# Reading a nanobody interface with a fungal CFEM domain protein

The target was an extracellular membrane CFEM domain-containing protein from the fungus Coniochaeta sp. 2T2.1. The sequence used may represent just one domain.

Target sequence: MKLTLLFASLLPLLLPTAAAWRMTFCTAADTCEGETCQTINGTATTEDCFQTPVKDAKSFFSELEGCTELATFSDTVCDHNSLNIAYDAITVDKFCMAGTEYVTNSFGFVC

Its binding site spanned strands, a short helix and loops, offering both nonpolar side chains and exposed backbone. The binder was a nanobody of 113 residues.

Starting binder sequence: DVQLQASGGGSVQAGGSLRLSCVASQNIFSTYDLGWYRQVPGSQRERVALIIEGQTGYAGSVEGRFTISRDNAKNSIYLQMNNLKPEDSAVYYCRALRYDDYWGQGTQVTVSS

Backbone model:
């Protein structure tokens, strides 16, 4: 009966090293829903780089747990020279970010 | 000190439109993160629309109906609100955030069915 308490105490130790995320990327510039959109999800640590599920995404909707930043990049490899914007995660969480100035092909997090 | 002045609120029937304006007393809108927020009594202020370094963003409940824009020459941001619904009724506040956190005084929007 003590094993259940040990399992519960181990869960907090795992949360700081990986954070769950769900991202929707769209090629339409003015919406985060509909036919131009695809959704992917996963977990992340700070140095992970992910490719968008659509090429040259112009909008995104983010659902984040535990990360402090979301960074988007115009290339597919999260090269620092291709950085669009590093967003404060609290600001963009559960929010459709749209615009025509940037295209996104990769993204990463600070967690 | 910078002051933000929000205006353009009013009463409108469902399906109607309103345009909110927010004017800054100094030229800060080119460098600050900007937004419109709204508050219903008894709730926290919620994000409605943002401009972050040229990228715009919207709450899901207003996407496709509301448009935020900026005119740096007039030190102004705007919120065009189309196809208004009763649940859009709130006090709307503009915000500018970077080194300092500035809020407008709010403008009431009331949408009747």
């Amino acid at each position: 009966m003590k094993l259940t308490l040990l399992f519960a105490s181990l869960l907090p130790l795992l949360l700081p090293t990986a954070a769950a995320w769900r991202m929707t990327f769209c090629t339409a510039a003015d919406t985060c829903e509909g036919e131009t959109c695809q959704t992917i999800n996963g977990t992340a640590t700070t140095e992970d780089c992910f490719q968008t599920p659509v090429k040259d995404a112009k909008s995104f909707f983010s659902e984040l747990e535990g990360c402090t930043e979301l960074a988007t990049f115009s290339d597919t490899v999260c090269d620092h020279n291709s950085l669009n914007i590093a967003y404060d995660a609290i600001t963009v969480d559960k929010f459709c970010m749209a615009g025509t100035e940037y295209v996104t092909n990769s993204f990463g997090f600070v967690c | 000190d910078v002051q933000l002045q929000a205006s353009g609120g009013g009463s409108v029937q469902a399906g109607g439109s309103l345009r909110l304006s927010c004017v800054a007393s100094q030229n800060i809108f080119s460098t600050y993160d900007l937004g419109w927020y709204r508050q219903v009594p008894g709730s926290q202020r919620e994000r409605v629309a943002l401009i972050i370094e040229g990228q715009t963003g919207y709450a899901g409940s207003v996407e496709g109906r509301f448009t935020i824009s900026r005119d740096n020459a007039k030190n102004s941001i705007y919120l065009q609100m189309n196809n208004l619904k009763p649940e859009d009724s709130a006090v709307y506040y503009c915000r500018a955030l970077r080194y300092d956190d500035y809020w407008g005084q709010g403008t009431q929007v009331t949408v009747s069915s």

All structures here were modelled, and every effect on binding came from a calculation rather than an experiment. Numbering runs sequentially along each chain and follows no antibody scheme.

At the start, the binder relied mostly on CDR2, its second complementarity-determining region, which lay against target Ile85, Tyr87 and the stretch from Phe95 to Ala98. From the binder's framework, Arg47 hydrogen-bonded to the backbone of target Ile90, Thr91 and Asp93, while Glu63 bonded to target Thr31 and Cys32.

## Design 1: isoleucine 52 to glutamate

The predicted effect on affinity of changing isoleucine 52 to glutamate was detrimental. In the binder's CDR2, Ile52 had rested against target Tyr87, whereas the variant could not be placed reliably on the target. A plausible reading is that a charged carboxylate, which is costly to remove from water, suited this aromatic neighbour poorly. The starting sequence remained the working design.

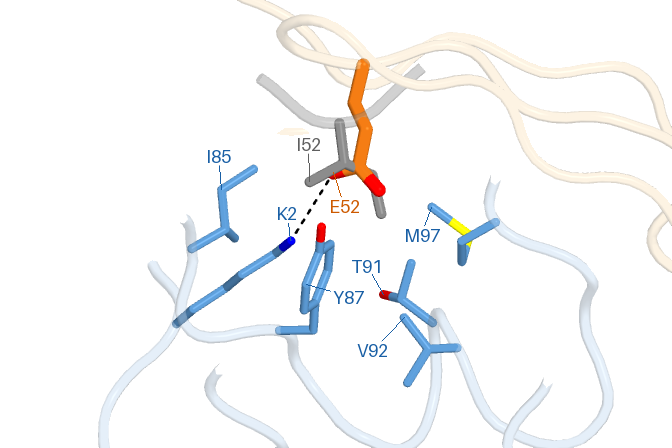
Isoleucine 52 to glutamate, with the old side chain in gray, the new one in orange and target residues, including Ile85, Tyr87 and Met97, in blue. Dashes in these pictures mark polar contacts in a single prediction; some don't hold up in repeat predictions, and the text doesn't count them.

## Design 2: threonine 56 to glycine

Given the change of threonine 56 to glycine, the binder was expected to bind about as before. This CDR2 residue lost one hydrogen bond to the backbone of target Ala98 but kept the bond linking the two main chains. Such a link needs no side chain, which may be why glycine was tolerated. The change was not kept.

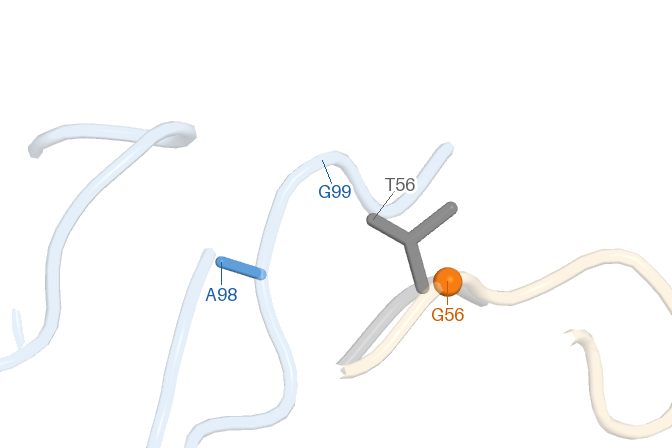
Threonine 56 to glycine, beside target Ala98 and Gly99.

## Design 3: tyrosine 58 to isoleucine

Against the target, tyrosine 58 to isoleucine made for a better predicted binder. Both residues at this CDR2 position formed the same main-chain hydrogen bond with target Cys96, so the contacts did not explain the gain. Isoleucine favors extended backbone shapes and might have steadied the segment, though that is conjecture. This became the working design.

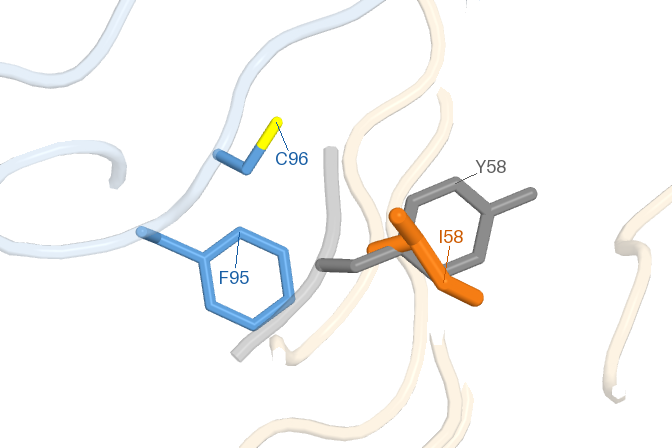
Tyrosine 58 to isoleucine, beside target Phe95 and Cys96.

## Design 4: glycine 57 to isoleucine

The bottom line on glycine 57 to isoleucine was essentially unaffected binding in the model. Binder Gly57, in CDR2, had only grazed the target, while isoleucine settled against target Phe95 and Met97. Binder Arg47, Leu50 and Ile52 also gained contact with target Thr91.

However, binder Thr56 and Ile58 lost their hydrogen bonds to target Ala98 and Cys96, respectively. Added packing and lost backbone pairing may have cancelled out. The working design kept its glycine.

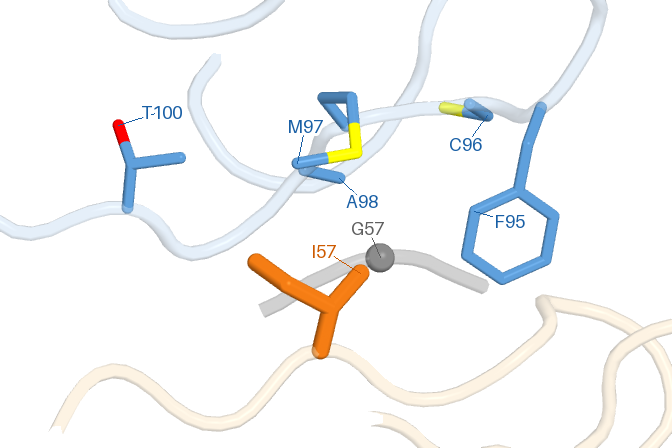
Glycine 57 to isoleucine, with target Phe95, Cys96, Met97 and Ala98.

## Design 5: isoleucine 52 to phenylalanine

Swapped into the working design, isoleucine 52 to phenylalanine impaired predicted binding. Where isoleucine had met target Tyr87, the ring also reached target Ile85, Val92 and Met97, and binder Gly54 gained a main-chain hydrogen bond with target Glu101. These additions did not account for the decline. Perhaps the rigid ring fitted only with strain, since touching more residues need not mean fitting them well. Binder Ile52 stayed.

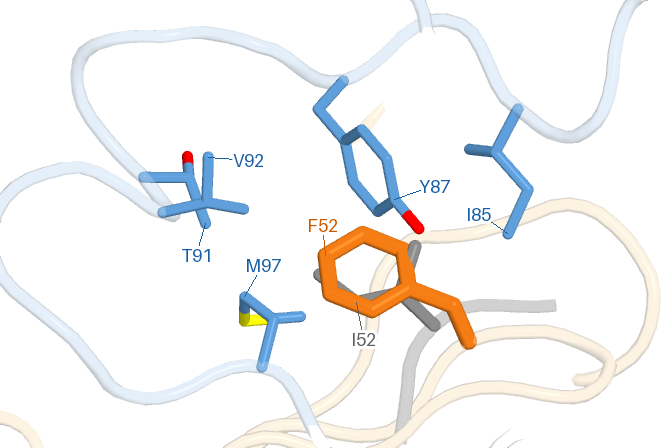
Isoleucine 52 to phenylalanine, among target Ile85, Tyr87, Val92 and Met97.

## Design 6: leucine 50 to isoleucine and glycine 57 to methionine

Once leucine 50 was changed to isoleucine and glycine 57 to methionine, the binder was predicted to hold the target far more loosely. Binder Leu50 had leaned on target Phe95, with binder Gly57 skimming the same loop. The variant gave no trustworthy binding arrangement. Altered branching at 50 or added bulk at 57 could have disturbed the fit of CDR2, but their effects could not be separated. Both were dropped.

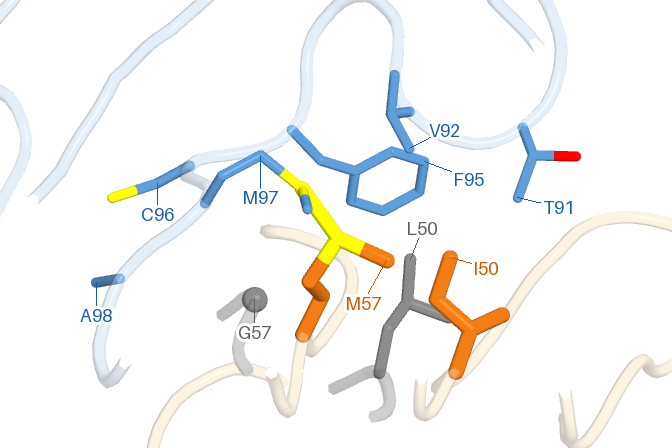
Leucine 50 to isoleucine and glycine 57 to methionine, near target Thr91, Phe95 and Met97.

## Design 7: isoleucine 58 to leucine and alanine 59 to phenylalanine

The computed effect on affinity of isoleucine 58 to leucine with alanine 59 to phenylalanine was strongly detrimental. In CDR2, Ile58 had paired with the backbone of target Cys96, and Ala59 had sat against target Phe95. The variant's placement was too uncertain to read new contacts from. A large ring may not have fitted where a methyl group had, although the leucine could also have contributed. Neither change was kept.

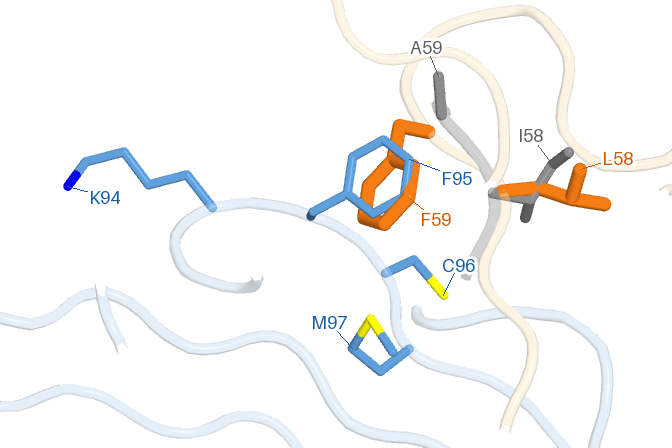
Isoleucine 58 to leucine and alanine 59 to phenylalanine, laid onto the earlier design's pose beside target Lys94, Phe95 and Cys96.

## Design 8: glutamine 55 to methionine and threonine 56 to isoleucine

Given glutamine 55 to methionine and threonine 56 to isoleucine, the binder was expected to bind far better. In the working design, Gln55 had packed only against target Ala98. Methionine reached target Met97, Ala98, Gly99 and Tyr102, a largely nonpolar patch that plausibly suited its flexible, hydrophobic side chain. Binder Ile56 kept the main-chain bond to target Ala98 but lacked threonine's additional one.

Elsewhere, binder Leu50 gained contact with target Met97, and binder Glu53 hydrogen-bonded to target Tyr102. The bonds from binder Ile58 to target Cys96 and from binder Glu63 to target Thr31 disappeared. Neither change was tried alone, so the credit belonged to the pair, and both entered the working design.

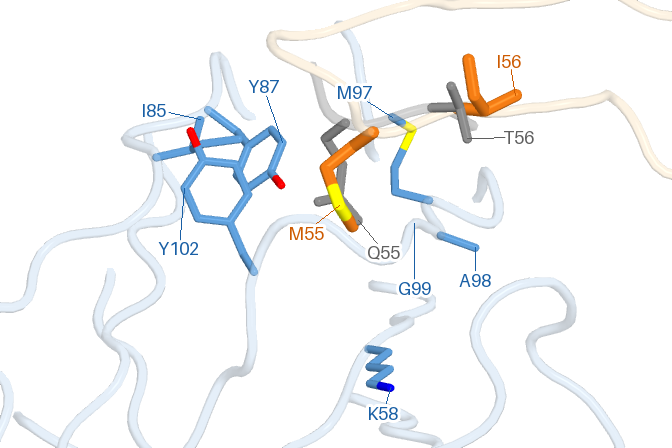
Glutamine 55 to methionine and threonine 56 to isoleucine, with target Met97, Ala98, Gly99 and Tyr102.

## Design 9: glutamate 53 to lysine

Against the target, glutamate 53 to lysine made for a binder of much the same predicted strength. This CDR2 residue still lay on target Ile85 but no longer hydrogen-bonded to target Tyr102. Tolerance of a full charge reversal suggested that neither the charge nor that bond was decisive. The glutamate was retained.

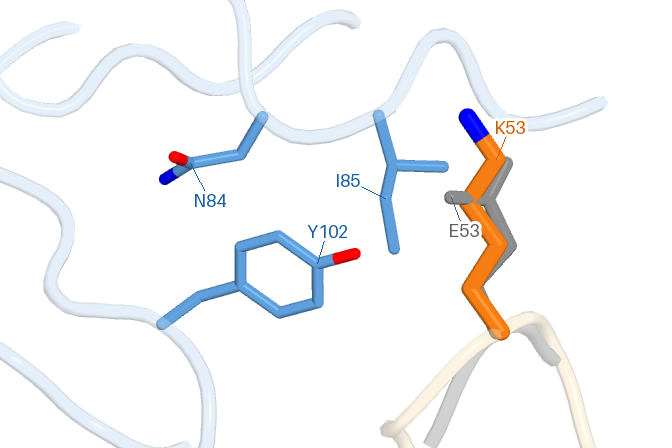
Glutamate 53 to lysine, near target Asn84, Ile85 and Tyr102.

## Design 10: methionine 55 to arginine and isoleucine 58 to tyrosine

The bottom line on methionine 55 to arginine with isoleucine 58 to tyrosine was far poorer predicted binding. Arginine kept contact with target Met97 and Ala98 but exchanged target Gly99 and Tyr102 for Phe60 and Tyr87. It hydrogen-bonded to that Tyr87 and to the backbone of target Lys58 and Met97. Binder position 58 hardly met the target before or after.

Meanwhile, binder Leu50 and Ile52 lost their packing against target Met97, and binder Glu53 lost its bond to target Tyr102. The new bonds may not have repaid the cost of partly burying a charge and disrupting that packing, but the returning tyrosine could have shared the blame. Both changes were discarded.

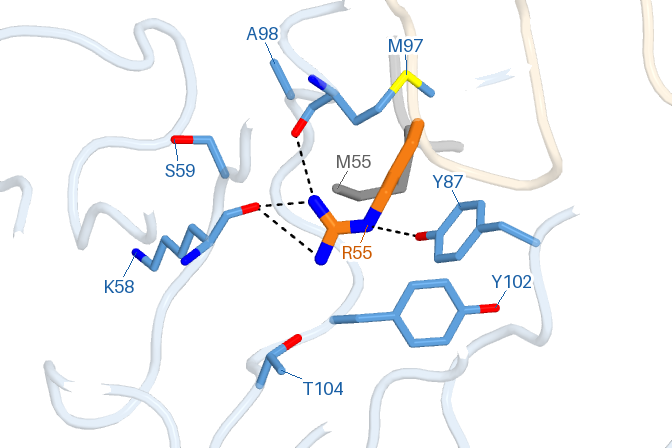
Methionine 55 to arginine, among target Lys58, Tyr87, Met97, Ala98 and Tyr102.

## Design 11: leucine 97 to glycine

Introduced into the working design, leucine 97 to glycine boosted computed binding. Leu97, in the binder's CDR3 loop, had only brushed target Thr91, and glycine made no lasting contact. Its neighbour, binder Arg98, gained a hydrogen bond to the backbone of target Ala86. The benefit therefore seemed indirect: less bulk or more backbone freedom may have let the arginine reach the target. The change was carried forward.

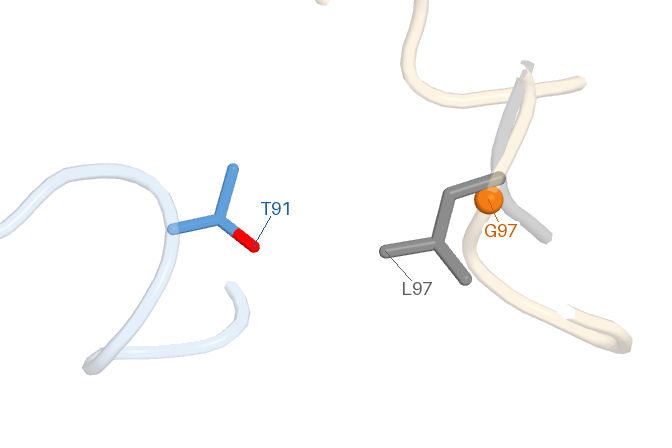
Leucine 97 to glycine, near target Thr91.

## Design 12: arginine 95 to serine

Once arginine 95 was changed to serine, the modelled binder held the target more loosely. Arg95, in CDR3, had made only glancing contact with target Thr91, and serine had no stable contact. Binder Leu50 lost its packing against target Thr91 and Met97, and binder Arg47 lost its bond to target Asp93 while gaining packing against Thr91.

New main-chain bonds, from binder Ile58 and Gly60 to target Cys96 and Lys94, apparently did not compensate. The arginine may have helped position other binder residues, and it stayed in the working design.

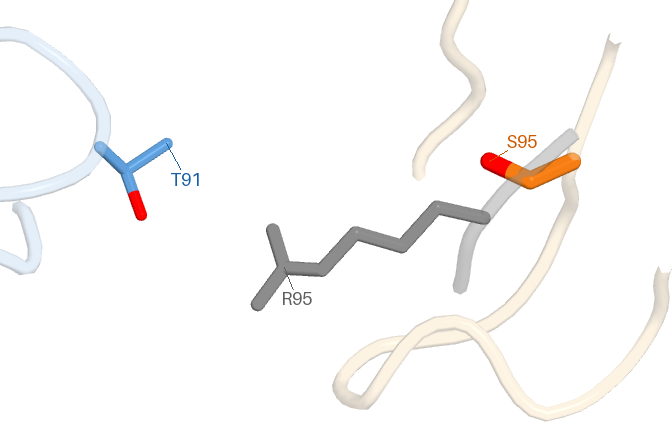
Arginine 95 to serine, near target Thr91.

## Design 13: glutamate 53 to glutamine

For glutamate 53 to glutamine, no appreciable effect on affinity was predicted. The neutral amide preserved both the packing against target Ile85 and the hydrogen bond to target Tyr102, while binder Met55 gained contact with target Phe60. As with lysine, charge seemed to matter little here, perhaps because all three side chains could lay their methylene groups against Ile85. The working design was left alone.

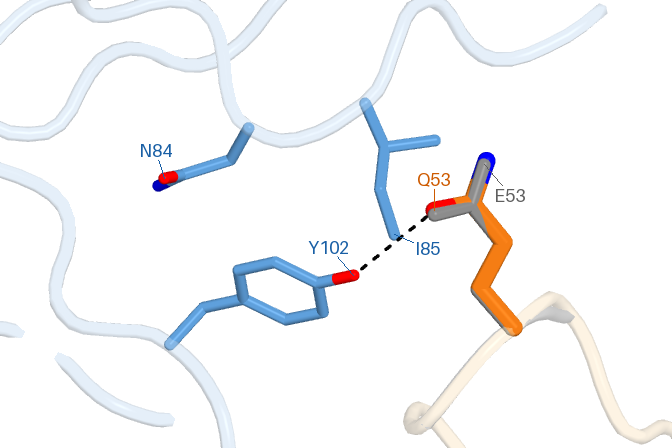
Glutamate 53 to glutamine, near target Asn84, Ile85 and Tyr102.

## Design 14: arginine 98 to leucine

Given arginine 98 to leucine, the binder was expected to bind worse. This CDR3 position lost its hydrogen bond to the backbone of target Ala86 and found no steady replacement, and binder Leu50 came away from target Met97. A leucine side chain cannot donate a hydrogen bond, so the result supported the idea that the arginine's contact was useful. Binder Arg98 was kept.

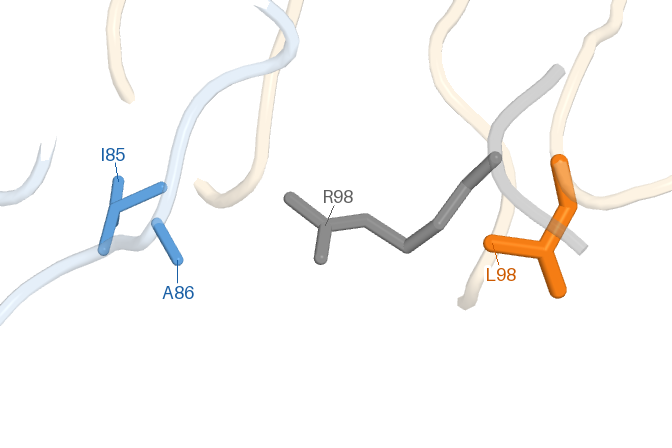
Arginine 98 to leucine, beside target Ile85 and Ala86.

## Design 15: arginine 95 to isoleucine

Against the target, arginine 95 to isoleucine made for a worse predicted binder. Arginine's faint touch on target Thr91 gave way to no consistent contact. Binder Ile58 and Glu63 regained bonds to target Cys96 and Thr31, but binder Glu53 lost its bond to target Tyr102, and binder Leu50 again left target Thr91 and Met97.

A small polar residue and a branched nonpolar one had now disturbed the same packing, strengthening the inference that binder Arg95 supported the interface indirectly. The change was set aside.

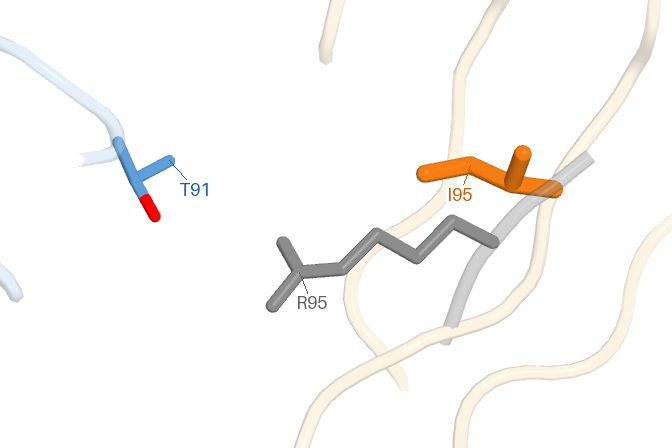
Arginine 95 to isoleucine, near target Thr91.

## Design 16: glycine 57 to glutamate and isoleucine 58 to valine

The bottom line on glycine 57 to glutamate with isoleucine 58 to valine was much poorer computed binding. Both CDR2 residues had only skimmed target Phe95 and Cys96, with the glycine also near target Met97. No dependable arrangement emerged for the variant. A carboxylate beside those nonpolar side chains was a plausible cause, though a contribution from valine could not be excluded. Neither change was adopted.

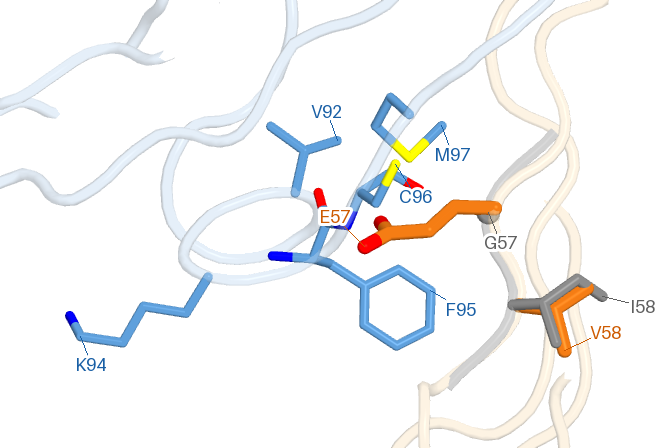
Glycine 57 to glutamate and isoleucine 58 to valine, laid onto the earlier design's pose beside target Phe95, Cys96 and Met97.

## The final design and what this target wants

The best binder overall was design 11, predicted to bind far better than the start. It carried glutamine 55 to methionine, threonine 56 to isoleucine, tyrosine 58 to isoleucine and leucine 97 to glycine.

Final binder sequence: DVQLQASGGGSVQAGGSLRLSCVASQNIFSTYDLGWYRQVPGSQRERVALIIEGMIGIAGSVEGRFTISRDNAKNSIYLQMNNLKPEDSAVYYCRAGRYDDYWGQGTQVTVSS

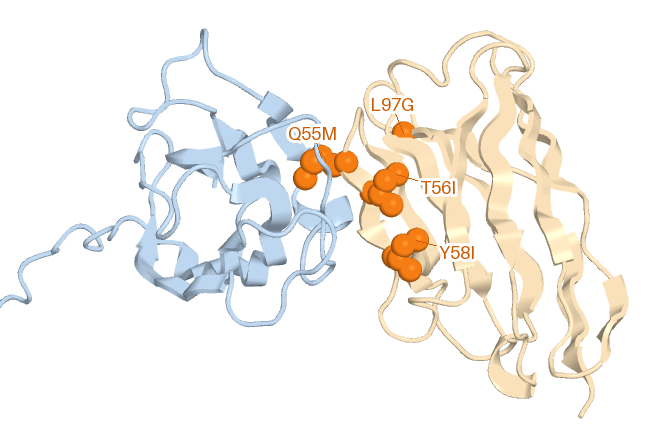
The whole final complex, with the target in pale blue, the binder in pale orange and side chains that differ from the start as orange spheres.

The predictions favored a largely nonpolar CDR2 face. Binder Leu50 and Ala59 covered target Phe95, binder Ile52 met target Tyr87, and binder Leu50, Ile52 and Met55 converged on target Met97. Methionine at binder position 55 was favored together with isoleucine at 56, and isoleucine was preferred to tyrosine at 58. Position 53 accepted long polar side chains regardless of charge.

Around that face, the favored design hydrogen-bonded to the target's backbone: binder Arg47 to Thr91 and Asp93, the main chain of binder Ile56 to Ala98, and binder Arg98 to Ala86. In CDR3, the predictions also preferred glycine at 97 and arginine at 95, despite their minimal direct contact.

The binder changes to avoid were glutamate or phenylalanine at 52 and the tested replacements of Arg95 or Arg98. Arginine at 55, methionine or glutamate at 57 and phenylalanine at 59 also warranted caution, although each was tried only alongside another change, and isoleucine was tolerated at 57. Extra contacts alone did not ensure stronger predicted binding, so each gain had to be weighed against what shifted elsewhere.